Researcher: The target is a RelE/ParE family toxin of a type II toxin-antitoxin system from Desulfovibrionales: MAGDDAAWAVGFTRRAEEDLRGIFAFLSENDGPDIAEAILEKFVRARDSLKELPDRGRIPPELQRVNILSYREIQVAPYRVIYQVNKAAREVYIHVVADGRRNFTELLRERLLMPPVSG

The starting design is a 65-residue minibinder: MMSNKEYIKEIRKIAEEQKGKGVDPEEIEKLVELAKDDEEKLKNILVYLRLVALKNDGRSRMARR

Co-folded model of the target and the binder:
């Protein structure tokens, strides 16, 4: 066995799971199961790549601009997948999955930078 | 071309793999019986199970610290 074969665990936050549910509800309603399946395969392959190469993603330009360097992104066109690497736990956490044509400056500010509101 | 038998086989495989992670294979089998001759229904079941598998793989619950 060459090198470390311990793959990284890749998971979704609760908010990112809601993102996926909404995307696939839309695809199934509007494009049907064949298209939904094709897109799902792309998400699976992209997620699997993070198990091997957690640092492959770039820093989102919207966050780099404000000197926030702790998130990375990969793309499953037309979607952007925003994630964070926890090296101590060997875990990748996907925080946002959204259509890349949206205004990500405001989206990422609201999802990643604002404190949670209790209640 | 994929047959309904091939879709059913894949559905059963994934349902068993996801057993106890929000999927009950016996309930999935009931859906398969209801959909046996309807390819589109079988495809929809498969997409659903593959989405569940994607969310469950590794760690599906995230802890924020």
């Amino acid at each position: 066995m060459a090198g470390d074969d311990a793959a990284w665990a890749v998971g979704f936050t609760r908010r990112a799971e809601e993102d996926l549910r909404g995307i696939f509800a839309f695809l199934s309603e509007n494009d049907g199961p064949d298209i939904a399946e094709a897109i799902l395969e792309k998400f699976v392959r992209a997620r699997d790549s993070l198990k091997e190469l957690p640092d492959r993603g770039r820093i989102p330009p919207e966050l780099q601009r404000v000197n926030i360097l702790s998130y990375r992104e990969i793309q499953v066109a037309p979607y952007r997948v925003i994630y964070q690497v926890n090296k101590a736990a060997r875990e990748v956490y996907i925080h946002v999955v959204a259509d890349g044509r949206r205004n990500f400056t405001e989206l990422l500010r609201e999802r990643l930078l604002m404190p949670p509101v209790s209640g | 071309m994929m047959s309904n038998k091939e879709y059913i086989k894949e559905i059963r495989k994934i349902a068993e793999e996801q057993k106890g992670k929000g999927v009950d294979p016996e309930e999935i089998e009931k859906l398969v019986e209801l959909a046996k001759d309807d390819e589109e229904k079988l495809k929809n079941i498969l997409v659903y199970l593959r989405l569940v598998a994607l969310k469950n793989d590794g760690r599906s619950r995230m802890a924020r610290r």

Where do they meet?

Modeller: The binder's third helix lies across the target's helices, with L51 and L54 against a hydrophobic patch that includes target F12, F24, L40 and V44. Salt bridges flank the patch, and the binder's tail reaches the target's strands. None of these binders has been made or assayed; all structures and outcomes are predictions.

Researcher: What happens with V to S at position 47 and L to F at position 54 of the binder?

Modeller: Predicted affinity decreases sharply. Binder V47 originally touches target A36 and E37, while L54 rests against target F12, V44 and R47. The candidate has no reliable placement, so lost hydrophobic contact and crowding by the ring are only inferences.

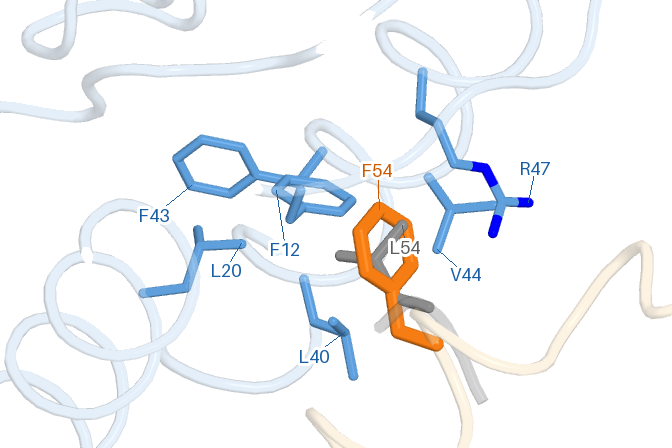
L to F at position 54 near target F12, V44 and R47, with the old side chain gray, the new one orange and target residues blue. Here and below, any dashes link polar atoms that lie close in one sampled model; the description keeps to bonds found in a majority of the models.

Researcher: And L to M at position 51 with L to Y at position 54?

Modeller: This pair is predicted to destabilize the complex. Binder L51 normally lies against target F24 and L40, so both leucines on the patch are replaced at once. The new contacts are uncertain, and either change could be responsible.

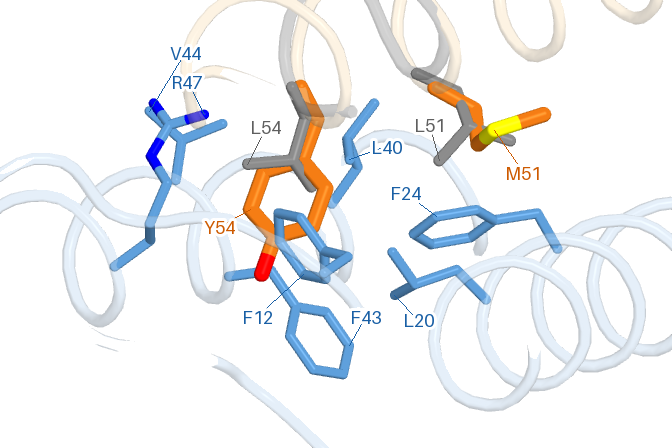
L to M at position 51 and L to Y at position 54, among target F12, F24, L40 and V44.

Researcher: How about D to W at position 57 and G to S at position 58?

Modeller: There is a large decrease in predicted affinity. Binder D57 forms salt bridges with target R47 and K51, while G58 just grazes target V10. A bulky indole may suit that charged spot poorly, though the candidate's position is unresolved.

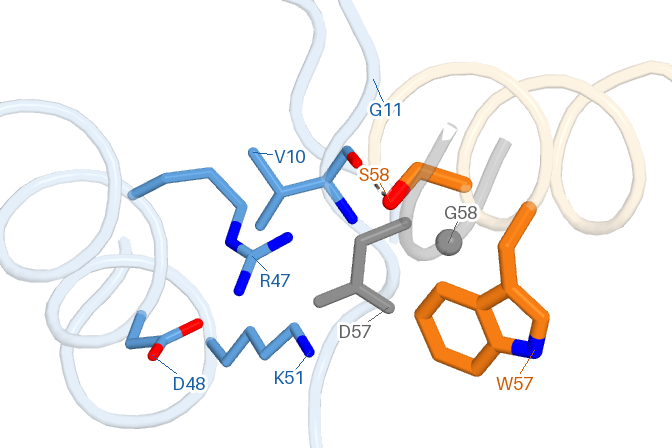
D to W at position 57 and G to S at position 58, beside target V10, R47 and K51.

Researcher: What about K to R at position 55 with A to L at position 63?

Modeller: They are predicted to destabilize the complex strongly. Binder K55 leans on target E17, and A63 has no lasting partner. Arginine preserves the charge, and with no dependable structure for the candidate, the contacts don't explain the loss.

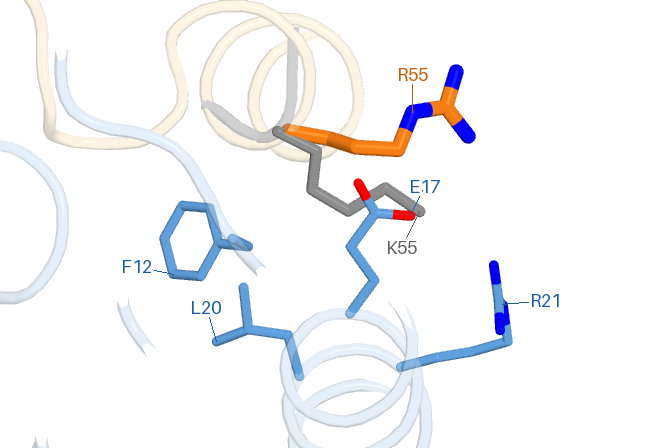
K to R at position 55, overlaid on the incumbent's pose near target F12, E17 and R21.

Researcher: Take L to S at position 54 and R to A at position 59.

Modeller: Predicted affinity falls steeply. Binder R59 only brushes target V10, G11 and F12, whereas L54 sits on the hydrophobic patch. Small, polar serine would plausibly leave that surface uncovered, but the new arrangement is unclear and the changes come together.

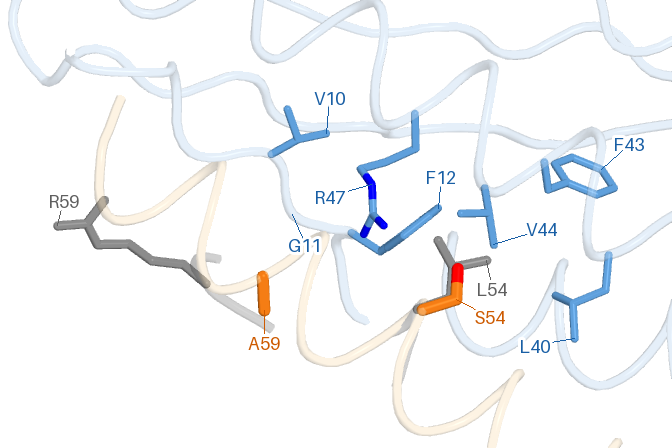
L to S at position 54 and R to A at position 59, overlaid on the incumbent's pose by target V10, F12 and V44.

Researcher: What does L to Y at position 46 do alongside D to W at position 57?

Modeller: Predicted affinity decreases. Binder L46 has only a glancing contact with target E37, and tryptophan again cannot form the salt bridges to target R47 and K51. Where either ring would settle is uncertain.

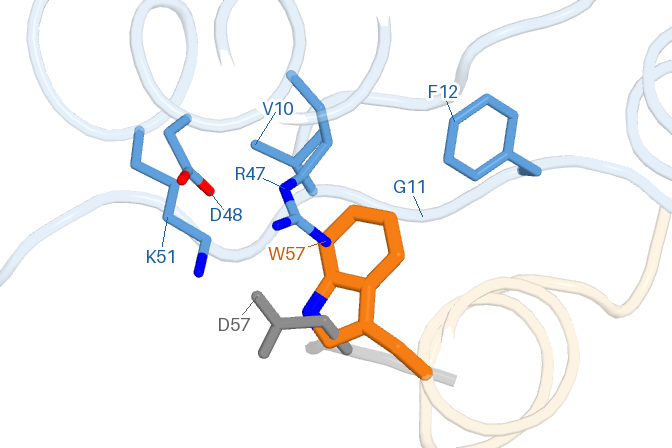
D to W at position 57, with target R47, D48 and K51.

Researcher: And E to A at position 40 with L to Q at position 54?

Modeller: The complex is predicted to be much less stable. Binder E40 originally touches target P33. Glutamine at 54 would bring a polar amide to target F12 and V44, a likely mismatch, though no trustworthy pose confirms it.

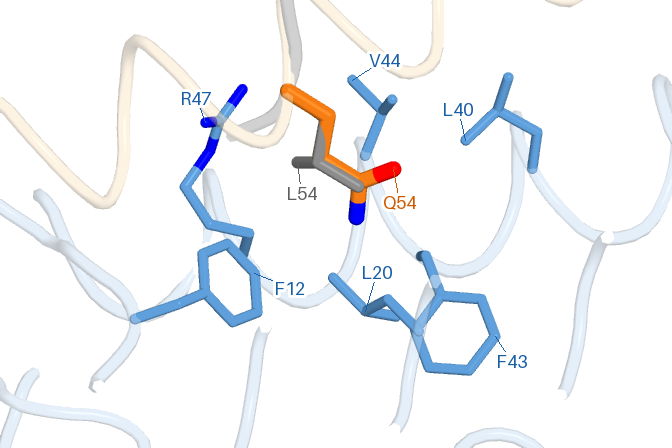
L to Q at position 54, superimposed on the incumbent's pose among target F12, F43 and V44.

Researcher: How does D to H at position 57 fare with M to F at position 62?

Modeller: The combination is predicted to destabilize the complex. Histidine removes the negative charge facing target R47 and K51. Phenylalanine puts a rigid ring where flexible methionine meets target G11, F12, T13 and Y93. The candidate docks ambiguously, and either change might contribute.

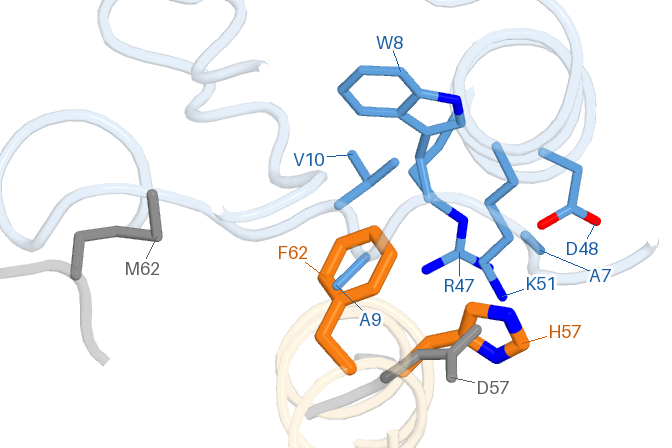
D to H at position 57 and M to F at position 62, overlaid on the incumbent's pose near target W8, V10, R47 and K51.

Researcher: What of L to I at position 51 and K to N at position 55?

Modeller: Predicted affinity drops greatly. Isoleucine branches closer to the backbone than leucine and may fit target F24 and L40 less well. Asparagine, a poor helix former, replaces the lysine beside target E17. Both explanations are tentative without a settled pose.

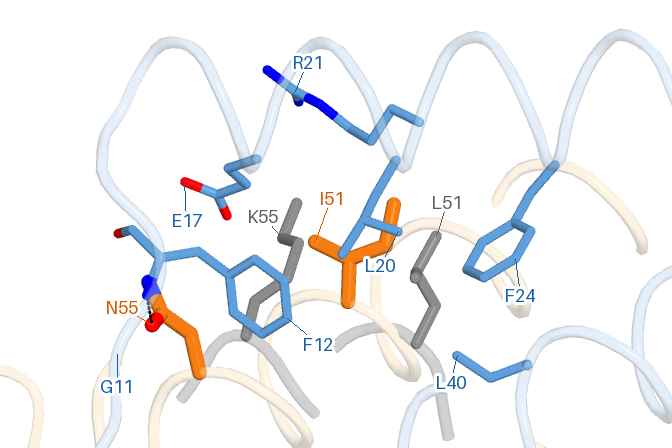
L to I at position 51 and K to N at position 55, with target E17, F24 and L40.

Researcher: And K to T at position 55 with D to E at position 57?

Modeller: Predicted affinity increases greatly, and this candidate replaces the starting design as the incumbent. Binder T55 keeps the contact with target E17 and adds target F12, while E57 retains both salt bridges. Elsewhere, binder L51 gains target R21, and binder R50 loses target L40. Threonine's methyl group may suit the patch's edge, and glutamate favors a helix more than aspartate does, but the credit can't be divided.

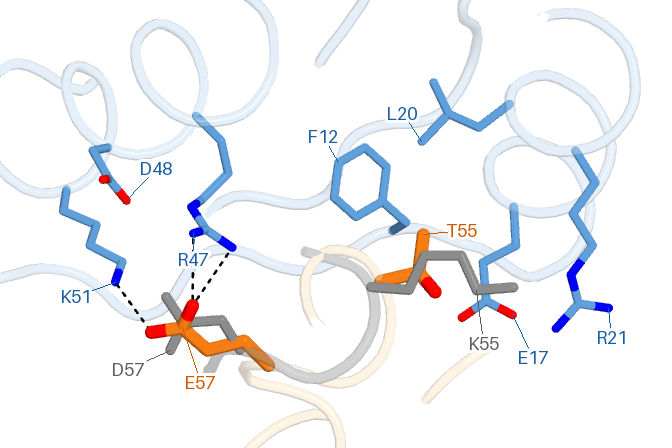
K to T at position 55 and D to E at position 57, with target F12, E17, R47 and K51.

Researcher: On that background, what about V to F at position 47 and L to Y at position 54?

Modeller: They are predicted to destabilize the complex severely. The incumbent's V47 touches target E37, and its L54 still meets target F12, V44 and R47. No clear binding mode emerges, but every candidate so far with a ring at 54 loses ground, suggesting limited room.

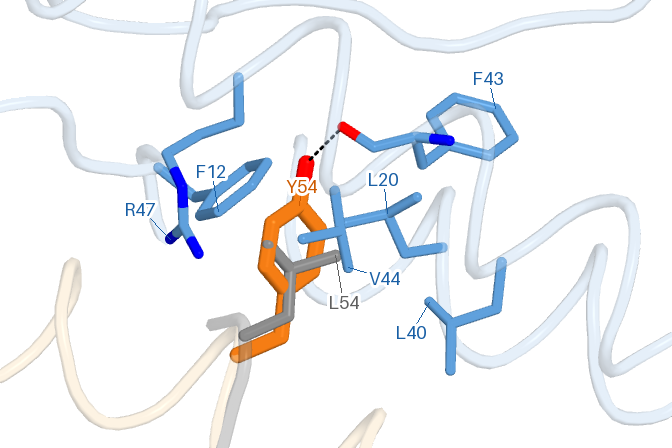
L to Y at position 54, among target F12, L40, F43 and V44.

Researcher: Consider G to I at position 58 with R to N at position 61.

Modeller: Predicted affinity decreases. Binder I58 contacts target A9, V10, G11 and R47, where glycine scarcely reaches V10. Binder N61 loses arginine's faint contact with target A9. The added packing brings no net benefit, and the contacts don't show why.

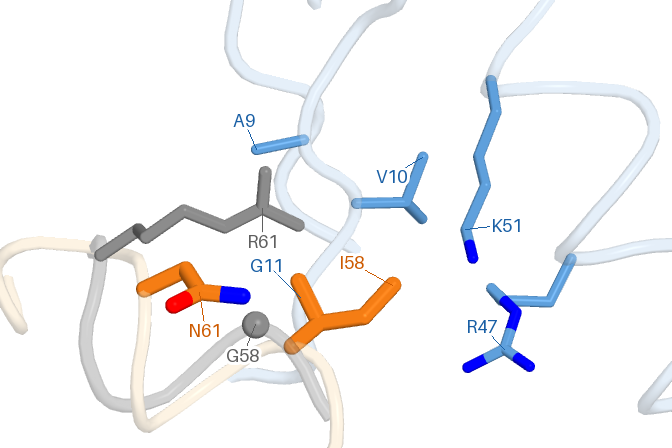
G to I at position 58 and R to N at position 61, beside target A9, V10, G11 and R47.

Researcher: What follows from E to S at position 57 and A to V at position 63?

Modeller: Predicted affinity is about unchanged, so the incumbent stays. Binder S57 trades the salt bridges for a hydrogen bond to target R47, and V63 loses a light touch on target Y93. Serine also removes a negative charge close to target D48, which may offset the missing bridges.

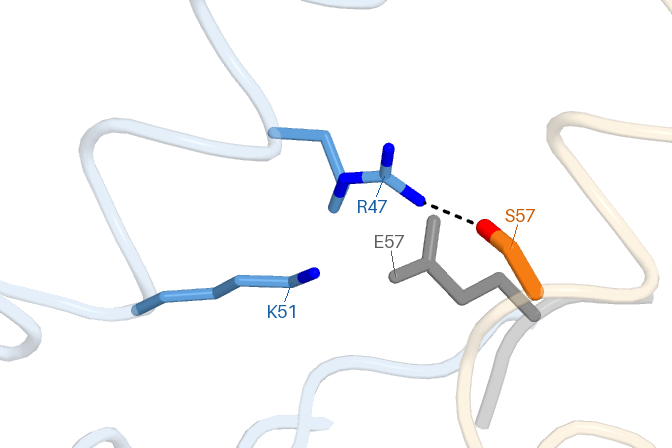
E to S at position 57, with target R47 and K51.

Researcher: And E to M at position 40 with L to M at position 54?

Modeller: This pair is predicted to stabilize the complex, and both changes join the incumbent. Binder M40 rests on target P33, as glutamate does. Binder M54 keeps target F12 and V44 and adds L40 and F43; it no longer packs against target R47, but the backbone hydrogen bond remains. Binder N44 also gains a hydrogen bond to target S28, and binder V47 picks up target A36. Flexible methionine may follow the patch's contours better, though neither change appears alone.

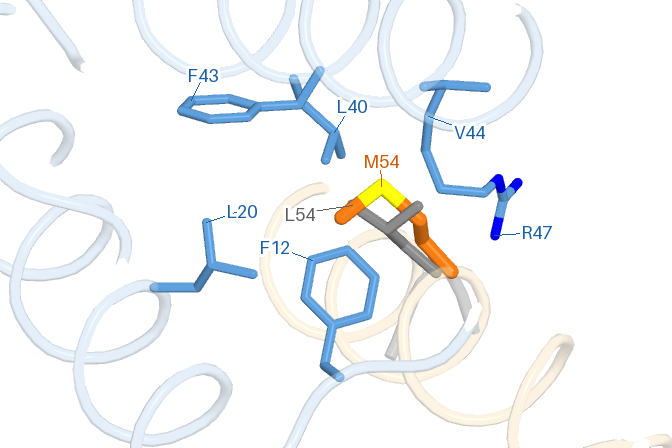
L to M at position 54, among target F12, L40, F43 and V44.

Researcher: How about K to R at position 43 and L to D at position 51?

Modeller: A large loss of affinity is predicted. Binder K43 pairs with target D34, which arginine could also do. Binder L51 now contacts target L20, R21, F24 and L40, so burying a carboxylate there seems the likelier cause, although the candidate cannot be placed reliably.

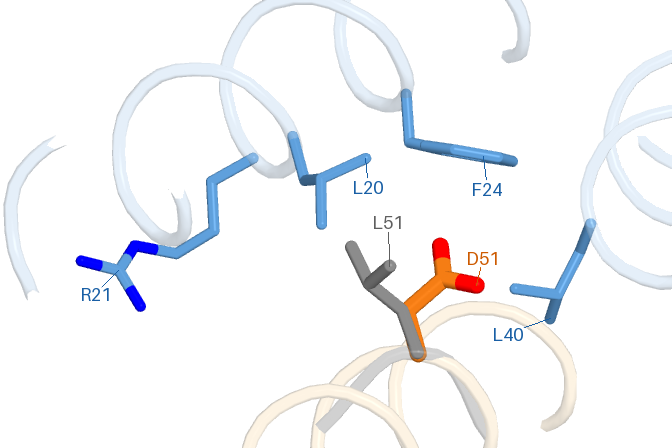
L to D at position 51, overlaid on the incumbent's pose among target L20, R21, F24 and L40.

Researcher: And R to A at position 61 with M to K at position 62?

Modeller: Predicted affinity holds roughly steady, and neither change is kept. Binder position 61 has no persistent partner either way. Binder M62 lies across target A9, V10, G11, E91 and Y93, whereas lysine only skims E91. Binder R64 gains a contact with target Y93, perhaps compensating.

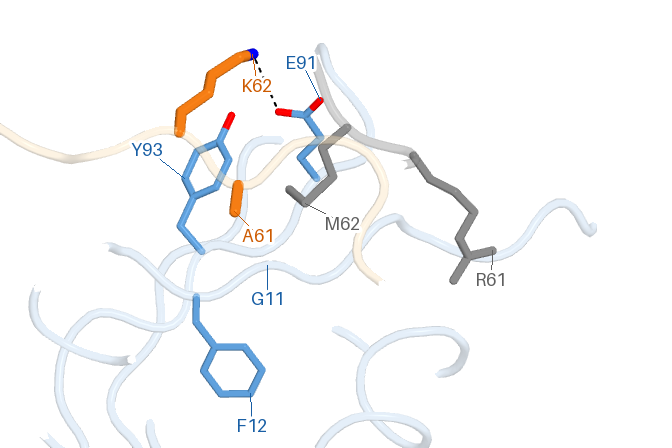
R to A at position 61 and M to K at position 62, with the incumbent overlaid on the new pose near target G11, E91 and Y93.

Researcher: Which design is best overall?

Modeller: The one carrying M40, M54, T55 and E57. Its predicted affinity is far above the starting design's, and its interface is modelled with confidence: MMSNKEYIKEIRKIAEEQKGKGVDPEEIEKLVELAKDDEMKLKNILVYLRLVAMTNEGRSRMARR

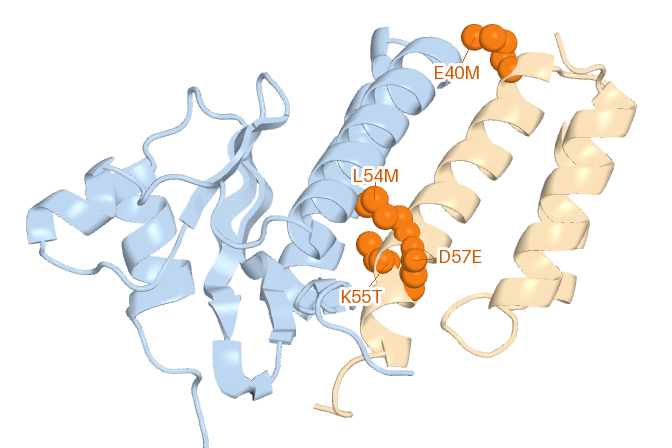
The whole final complex, with the target pale blue, the binder pale orange and side chains that differ from the start as orange spheres.

Researcher: What does this target want from a binder?

Modeller: The predictions favor a nonaromatic, hydrophobic center: leucine at binder position 51 against target L20, F24 and L40, and methionine at 54 against target F12, L40, F43 and V44. Beside it, they favor threonine at 55 with glutamate at 57, facing target R47 and K51, though serine at 57 appears tolerated. Binder M40, N44 and V47 cover the region around target P33 and A36, while binder K43 and R50 supply positive charges for target D34 and E37. The tail's contacts at 62 seem more replaceable.

Because the changes come in pairs, single-position lessons remain inferences. Still, the predictions argue against rings or polar side chains at 54, rings at 57, and replacing leucine at 51, especially with a negative charge.